The target is an acetyltransferase of the GNAT family from Halobacteria, possibly one domain of a larger protein. Its site includes a helix and loop from Ser32 to Asp42, a strand and loop from Ile77 to Arg85, the stretch from Glu108 to Tyr117, and a charged patch from Asp129 to Arg132.

Target sequence: MVETSKSVSDERNNVELDLRPARYDDALAVRSLLDAAVLAVDGVEDRIRAGDVLVATADDRIVGVVVLDSRADLTRIVGIAVRRRRRASGIGTALVEAASQRGTLTAEFNERVRPFYESLGFKIEPADDPDRCRGVLGRT

The binder, a 65-residue minibinder, pairs a short strand with the target's strand, follows it with a loop, and adds contacts from two helices.

Starting binder: DEDDVISYNPDSLEQLKKAIKKIQKELDASKGNKKKYKYTKKKLIRYLKAFLKDYIRKKLKKLKQ

Backbone model:
């Protein structure tokens, strides 16, 4: 049986990790997590209504969020914020993998987080700022 | 209380500067709401710290070249 929502176990927590679109009543938790990550994301409620916010939950608590800008043929990662409870990298990986089901992903990021995107198979291109990279993941 | 939260696409210095200006305006507008003011002040401090950390890192990197 294949479920419509994705579950990923965090091997360090022994806690079930569940992936789903954010709902309207998640808005405060989503904004709080983005603010804690120092991510200036506008229009969180509108993005939730558009289905462009995915959350990762553990024990029914939001522990990660990815905000997208979905288009017909491209989806841009606007922001990823993850709680670093035990091994935060597993939560980020799960969020990006869920987002990739929308199609080709793009992201712009600081070069110091480049290994995260490379580990997920993004093709990396230089951006105009030497401290920044552009990544593309698609076509599976 | 202070959770470690990380971003896998942190904002650039330019994006942080724009956000700080906007948060400052939000702080000024929240003076009639003690809870919103307290939250917005914490947010502003967090953004200022992130900006300074990244700014200093860039300056030090240039000096080591």

Every structure and binding effect here is computed, not measured. Each mutant is compared with the parent, the best design so far.

What happens with S7P, N9F and Y39K? Binder Ser7 and Asn9 hydrogen-bond to the target's strand backbone, and Tyr39 to target Asp35. Predicted binding is weaker. Pro7 and Phe9 pack against the target but lose those bonds, and Lys39 finds no steady partner. Greasy contact seems a poor substitute for bonds along the strand.

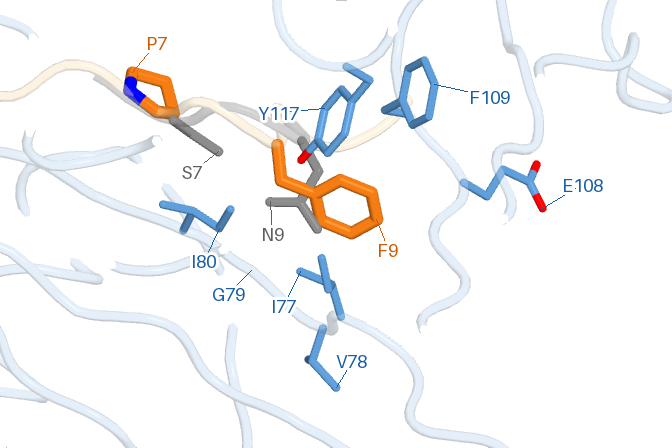
N9F and S7P near target Val78, Gly79 and Ile80, with old side chains gray, new ones orange and target residues blue. Only one of the repeated predictions is pictured each time, with dashes for its possible hydrogen bonds; a bond that most other predictions lack is treated as absent in the text.

How do D4W and V5L fare? Binder Asp4 pairs backbones with target Arg84, while Val5 nestles against target Leu33, Ala36, Ala37 and Arg83. The mutant has weaker predicted binding. Trp4 loses the pairing and Leu5 rests only on target Val82, suggesting that the larger residues unseat this end of the strand.

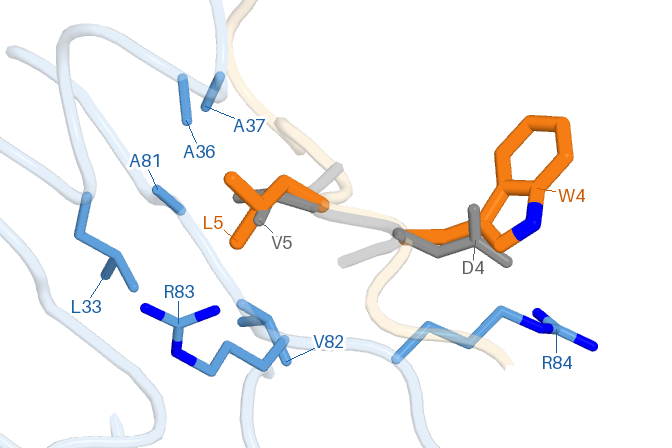
V5L and D4W with target Leu33, Ala36, Ala37 and Arg84.

What about two tyrosines, D3Y and S12Y? Binder Asp3 grazes target Arg83, and Ser12 lies against target Arg132. Binding is predicted to be weaker. Tyr3 reaches the patch around target Leu33 and Tyr12 bonds to target Val38's backbone, but binder Asn9 loses its bond to target Ile80, and binder Lys61 its salt bridge to target Asp131. The gains may cost more elsewhere.

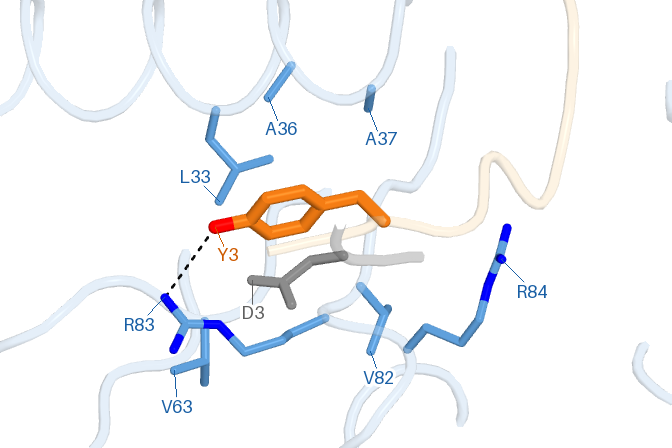
D3Y near target Leu33, Ala36 and Arg83, with the old binder overlaid on the new pose.

Where do I6A, Y8W and S12D lead? Binder Ile6 pairs backbones with target Val82, Tyr8 sits among target Ile80, Val82, Gly92 and Phe116, and Ser12 touches target Arg132. Predicted binding comes out weaker. Ala6 and Trp8 keep their backbone bonds, but Asp12 hardly reaches the arginine, and binder Asn9 swings from the target's strand to its Glu108 and Tyr117. Tryptophan's bulk may shift the loop.

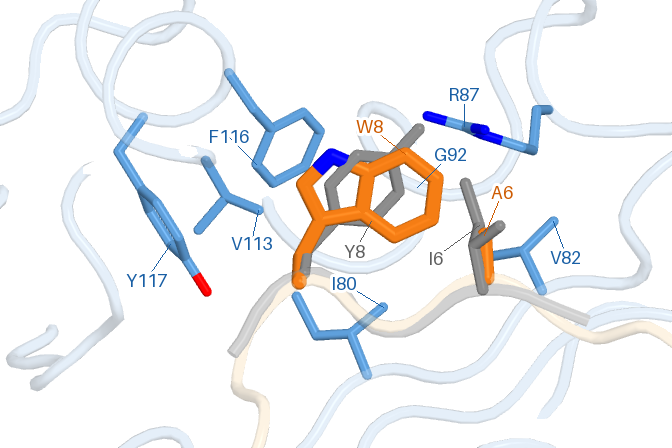
Y8W and I6A with target Ile80, Val82, Phe116 and Tyr117.

What follows from D11S and R46N? Binder Asp11 touches target Leu39 and bonds to target Ala40's backbone; Arg46 meets target Asp35, Ala36 and Val38. Predicted binding is about the same. Ser11 keeps the bond while Asn46 nearly leaves the interface, so the arginine looks dispensable.

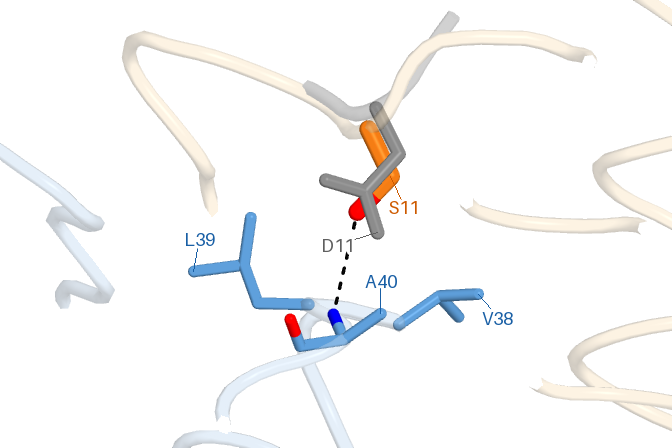
D11S beside target Val38, Leu39 and Ala40.

How does the binder respond to S7Y, R46H and R57K? Its Ser7 contacts target Leu39 and Ile80, Arg46 lies along target Asp35, Ala36 and Val38, and Arg57 sits near the like-charged target Arg112. Predicted binding is much weaker. His46 stays in contact and Lys57 drifts free, while Tyr7 trades both serine contacts for target Ala37. A ring may be too large there.

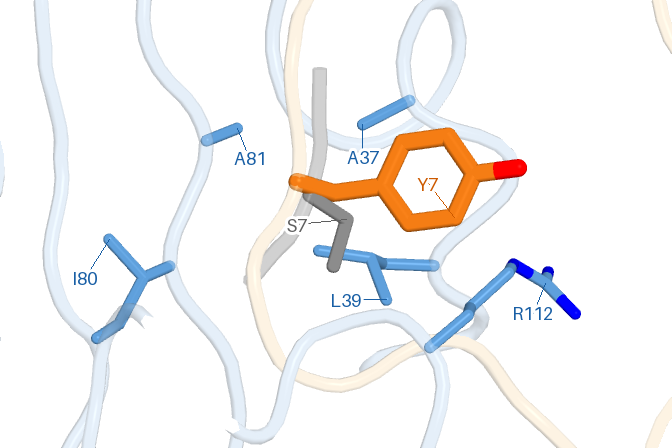
S7Y among target Ala37, Leu39 and Ile80.

What do V5S, S7D and D54S bring? Binder Val5 covers the patch at target Leu33, Ser7 touches target Leu39, and Asp54 forms a salt bridge with target Arg112. Far weaker binding is predicted, and the mutant has no reliable pose. Putting polar and charged groups against hydrophobic surface is a plausible cause.

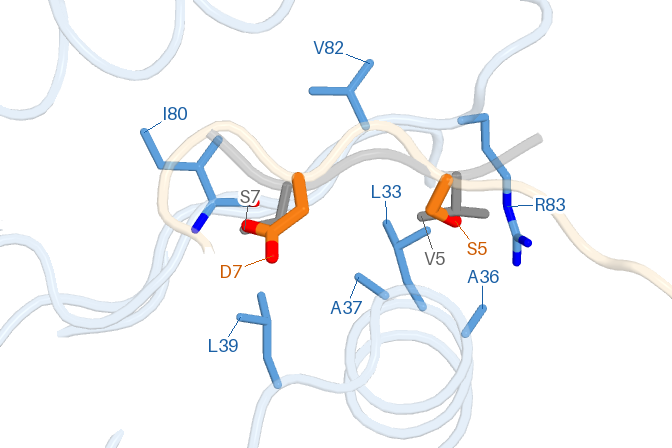
V5S and S7D near target Leu33, Ala37, Leu39 and Ile80.

And Y39W with K43Y? Binder Tyr39 hydrogen-bonds to target Asp35, and Lys43 forms a salt bridge with it. Predicted binding becomes much weaker, with no trustworthy placement of the binder. Losing the charge pair could be responsible, as could crowding by the new rings.

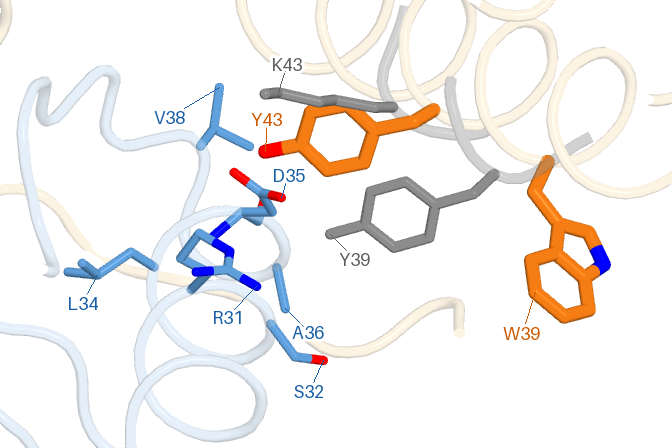
K43Y and Y39W around target Asp35, with the mutant overlaid on the parent's pose.

What comes of V5I, I6S and Y47L? Binder Val5 touches the target's helix, Ile6 pairs with target Val82, and Tyr47 rests on target Val38 while bonding to target Leu39's backbone. Binding is predicted to be far weaker, and the pose is uncertain. Leucine lacks tyrosine's hydroxyl and serine favors strands less than isoleucine, so either might contribute.

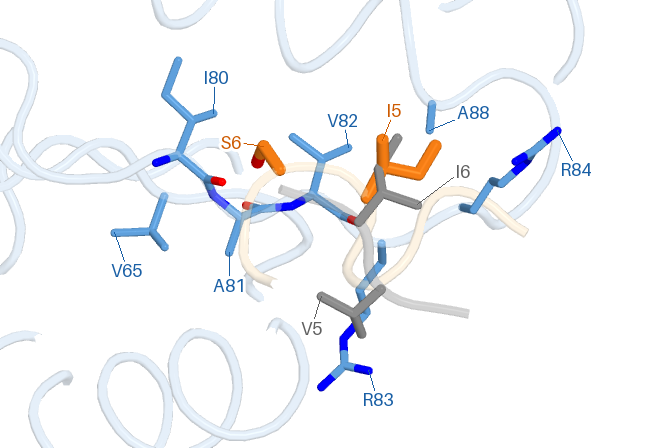
V5I and I6S near target Ala81, Val82 and Arg83, overlaid on the parent's pose.

How do I6M, Y39L and A50Y play out? Binder Ile6 pairs with target Val82, Tyr39 bonds to target Asp35, and Ala50 touches target Val38. Predicted binding hardly moves. Met6 adds packing on target Val82 and Arg84, Tyr50 bonds to target Arg112, and Leu39 loses contact. Gains and losses may cancel, but Tyr39 appears inessential.

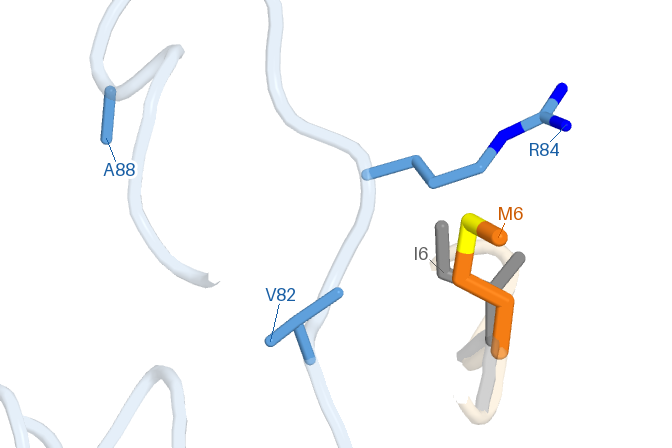
I6M with target Val82, Arg84 and Ala88.

What is the effect of K22S and D54N? Binder Lys22 and Asp54 form salt bridges with target Asp42 and Arg112, respectively. The mutant roughly matches the parent in predicted binding. Ser22 loses contact, while Asn54 hydrogen-bonds to the arginine. These charge pairs probably add little.

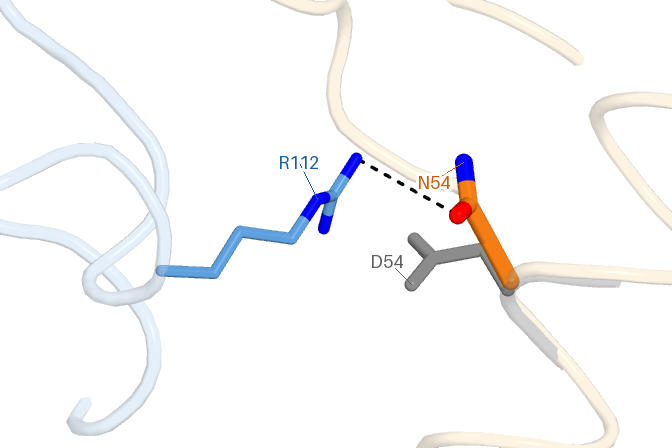
D54N beside target Arg112.

What about Y8E, K22L and R57K? Binder Tyr8 occupies the pocket by target Ile80 and Phe116, Lys22 pairs with target Asp42, and Arg57 neighbors target Arg112. Predicted binding is much weaker, and no dependable pose emerges. Since Lys22 seemed expendable, the likeliest cause is a carboxylate in a hydrophobic pocket.

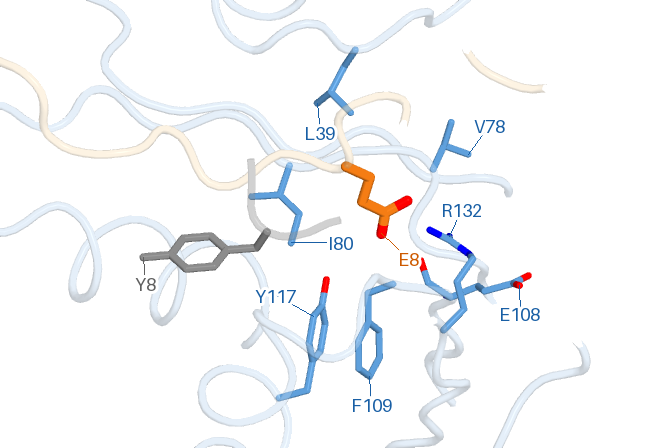
Y8E near target Ile80 and Tyr117, overlaid on the parent's pose.

Where do D11A and R57S leave things? Binder Asp11 contacts target Leu39 and Ala40, and Arg57 faces target Arg112. Predicted binding is essentially unchanged. Ala11 only brushes the target, Ser57 makes no lasting contact, and binder Asn9 trades its strand bonds for one to target Glu108. Relief from repulsion may offset the losses; evidently Asn9 can shift without an overall penalty.

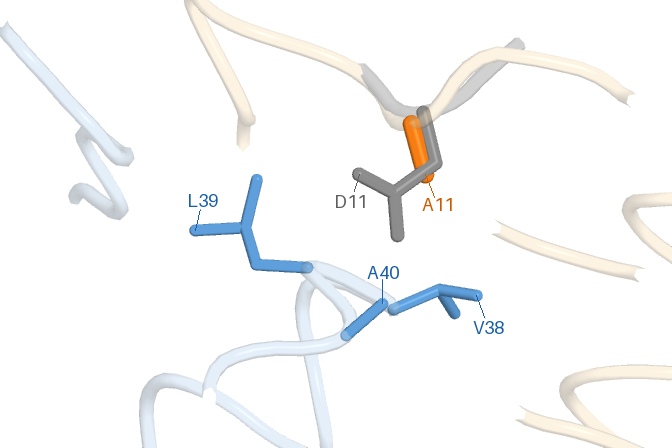
D11A beside target Val38, Leu39 and Ala40.

What happens with D11E and S12P? Binder Asp11 meets target Leu39 and Ala40, and Ser12 touches target Arg132. Predicted binding is stronger, and this mutant becomes the parent. Glu11 and Pro12 keep the same partners, so contacts do not explain the gain. Proline may stiffen the loop in its bound shape.

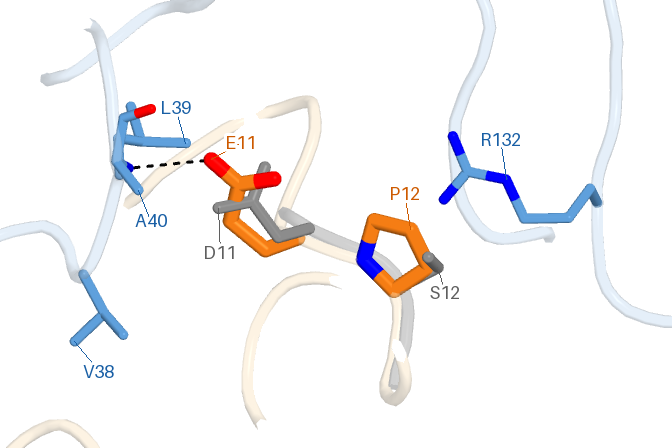
D11E and S12P with target Leu39, Ala40 and Arg132.

How do Y8R, E11Q and A50R compare? Binder Tyr8 sits in the pocket at target Phe116, Glu11 contacts target Leu39 and Ala40, and Ala50 touches target Val38. Stronger binding is predicted, so all three changes carry forward. Arg8 keeps the backbone bonds and packs on target Ile80 and Phe116, presumably through its long hydrocarbon stem. Gln11 adds packing on target Ala40, while Arg50 stays on target Val38 but approaches the like-charged target Arg112. The contacts offer no clear reason for the gain.

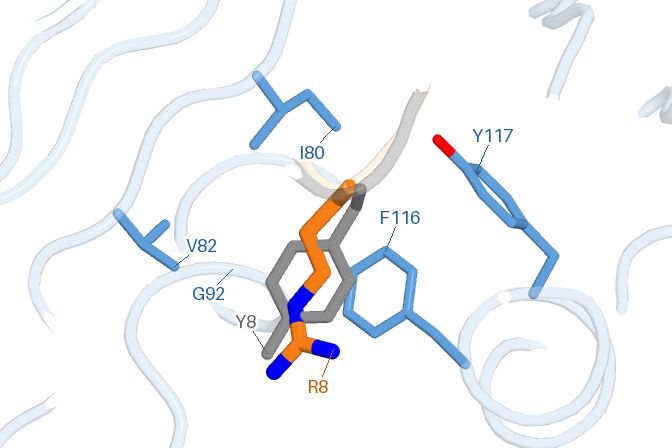
Y8R with target Ile80, Val82, Phe116 and Tyr117.

What do I6W, N9H and R46K do? Binder Ile6 lies on target Val82, Asn9 bonds to the backbone of target Val78 and Ile80, and Arg46 touches target Ala36. Predicted binding is far weaker. Trp6 turns toward target Arg84 and Arg87, Lys46 packs on target Ala36 and Val38, and His9 gives up the strand bonds for target Glu108 and Tyr117. As with phenylalanine, a ring at position 9 may fit poorly.

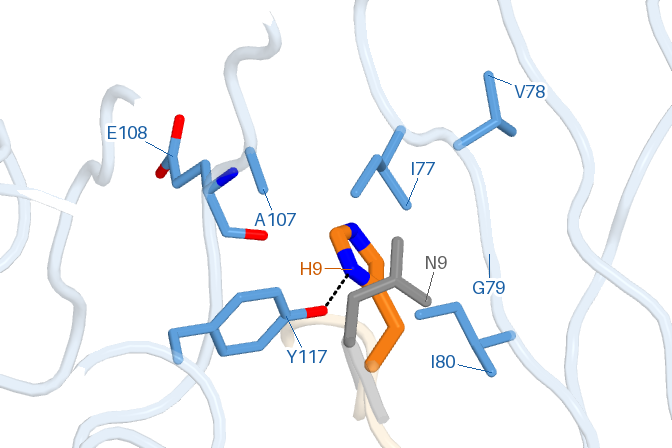
N9H among target Val78, Ile80, Glu108 and Tyr117.

What results from S7A, R8L and R57L? Binder Ser7 now touches only target Leu39, Arg8 lies on target Ile80 and Phe116, and Arg57 presses against target Arg112. Predicted binding is stronger, and the changes are kept. Ala7 adds target Ala37, Leu8 regains target Val82, and Leu57 leaves the interface. Better hydrophobic fit and less repulsion probably help, though their shares are unknown.

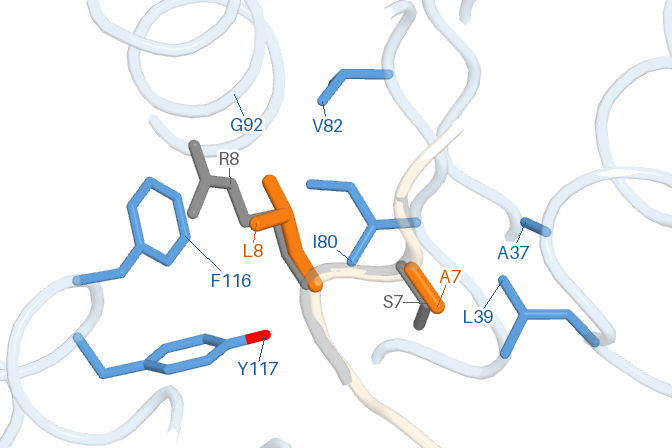
R8L and S7A with target Ala37, Leu39, Ile80, Val82 and Phe116.

This mutant is the best overall. It differs from the start by S7A, Y8L, D11Q, S12P, A50R and R57L, and has a confidently modelled interface and far stronger predicted binding.

Final binder: DEDDVIALNPQPLEQLKKAIKKIQKELDASKGNKKKYKYTKKKLIRYLKRFLKDYILKKLKKLKQ

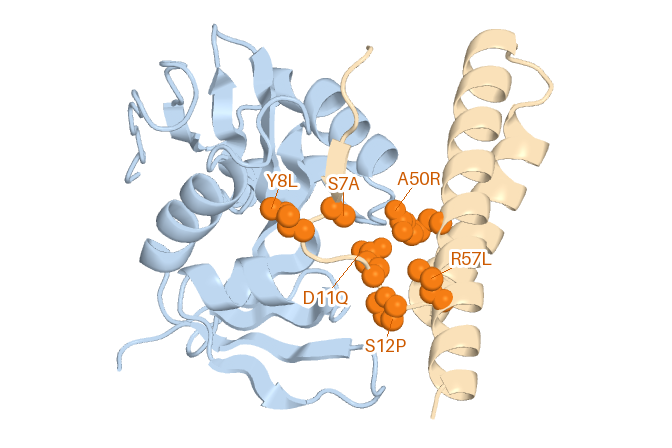
The final complex, with the target pale blue, the binder pale orange, and side chains that differ from the start as orange spheres.

The predictions favor a binder whose positions 4, 6 and 8 pair backbones with target Arg84, Val82 and Ile80. Around that pairing they prefer valine at 5 against the target's helix, a small residue at 7 by target Leu39, and leucine at 8 against target Ile80, Val82 and Phe116, where tyrosine and arginine also fit. The binder's loop does best with Asn9 along the target's strand, Gln11 at target Ala40 and Pro12 at target Arg132.

On the binder's second helix, Lys43 facing target Asp35 and Tyr47 on target Val38 appear worth keeping, while position 57 seems to need no charge. The predictions disfavor acids at 7 or 8, replacing Val5, and rings at 7 or 9. Because every mutant combines changes, each single-position preference remains an inference.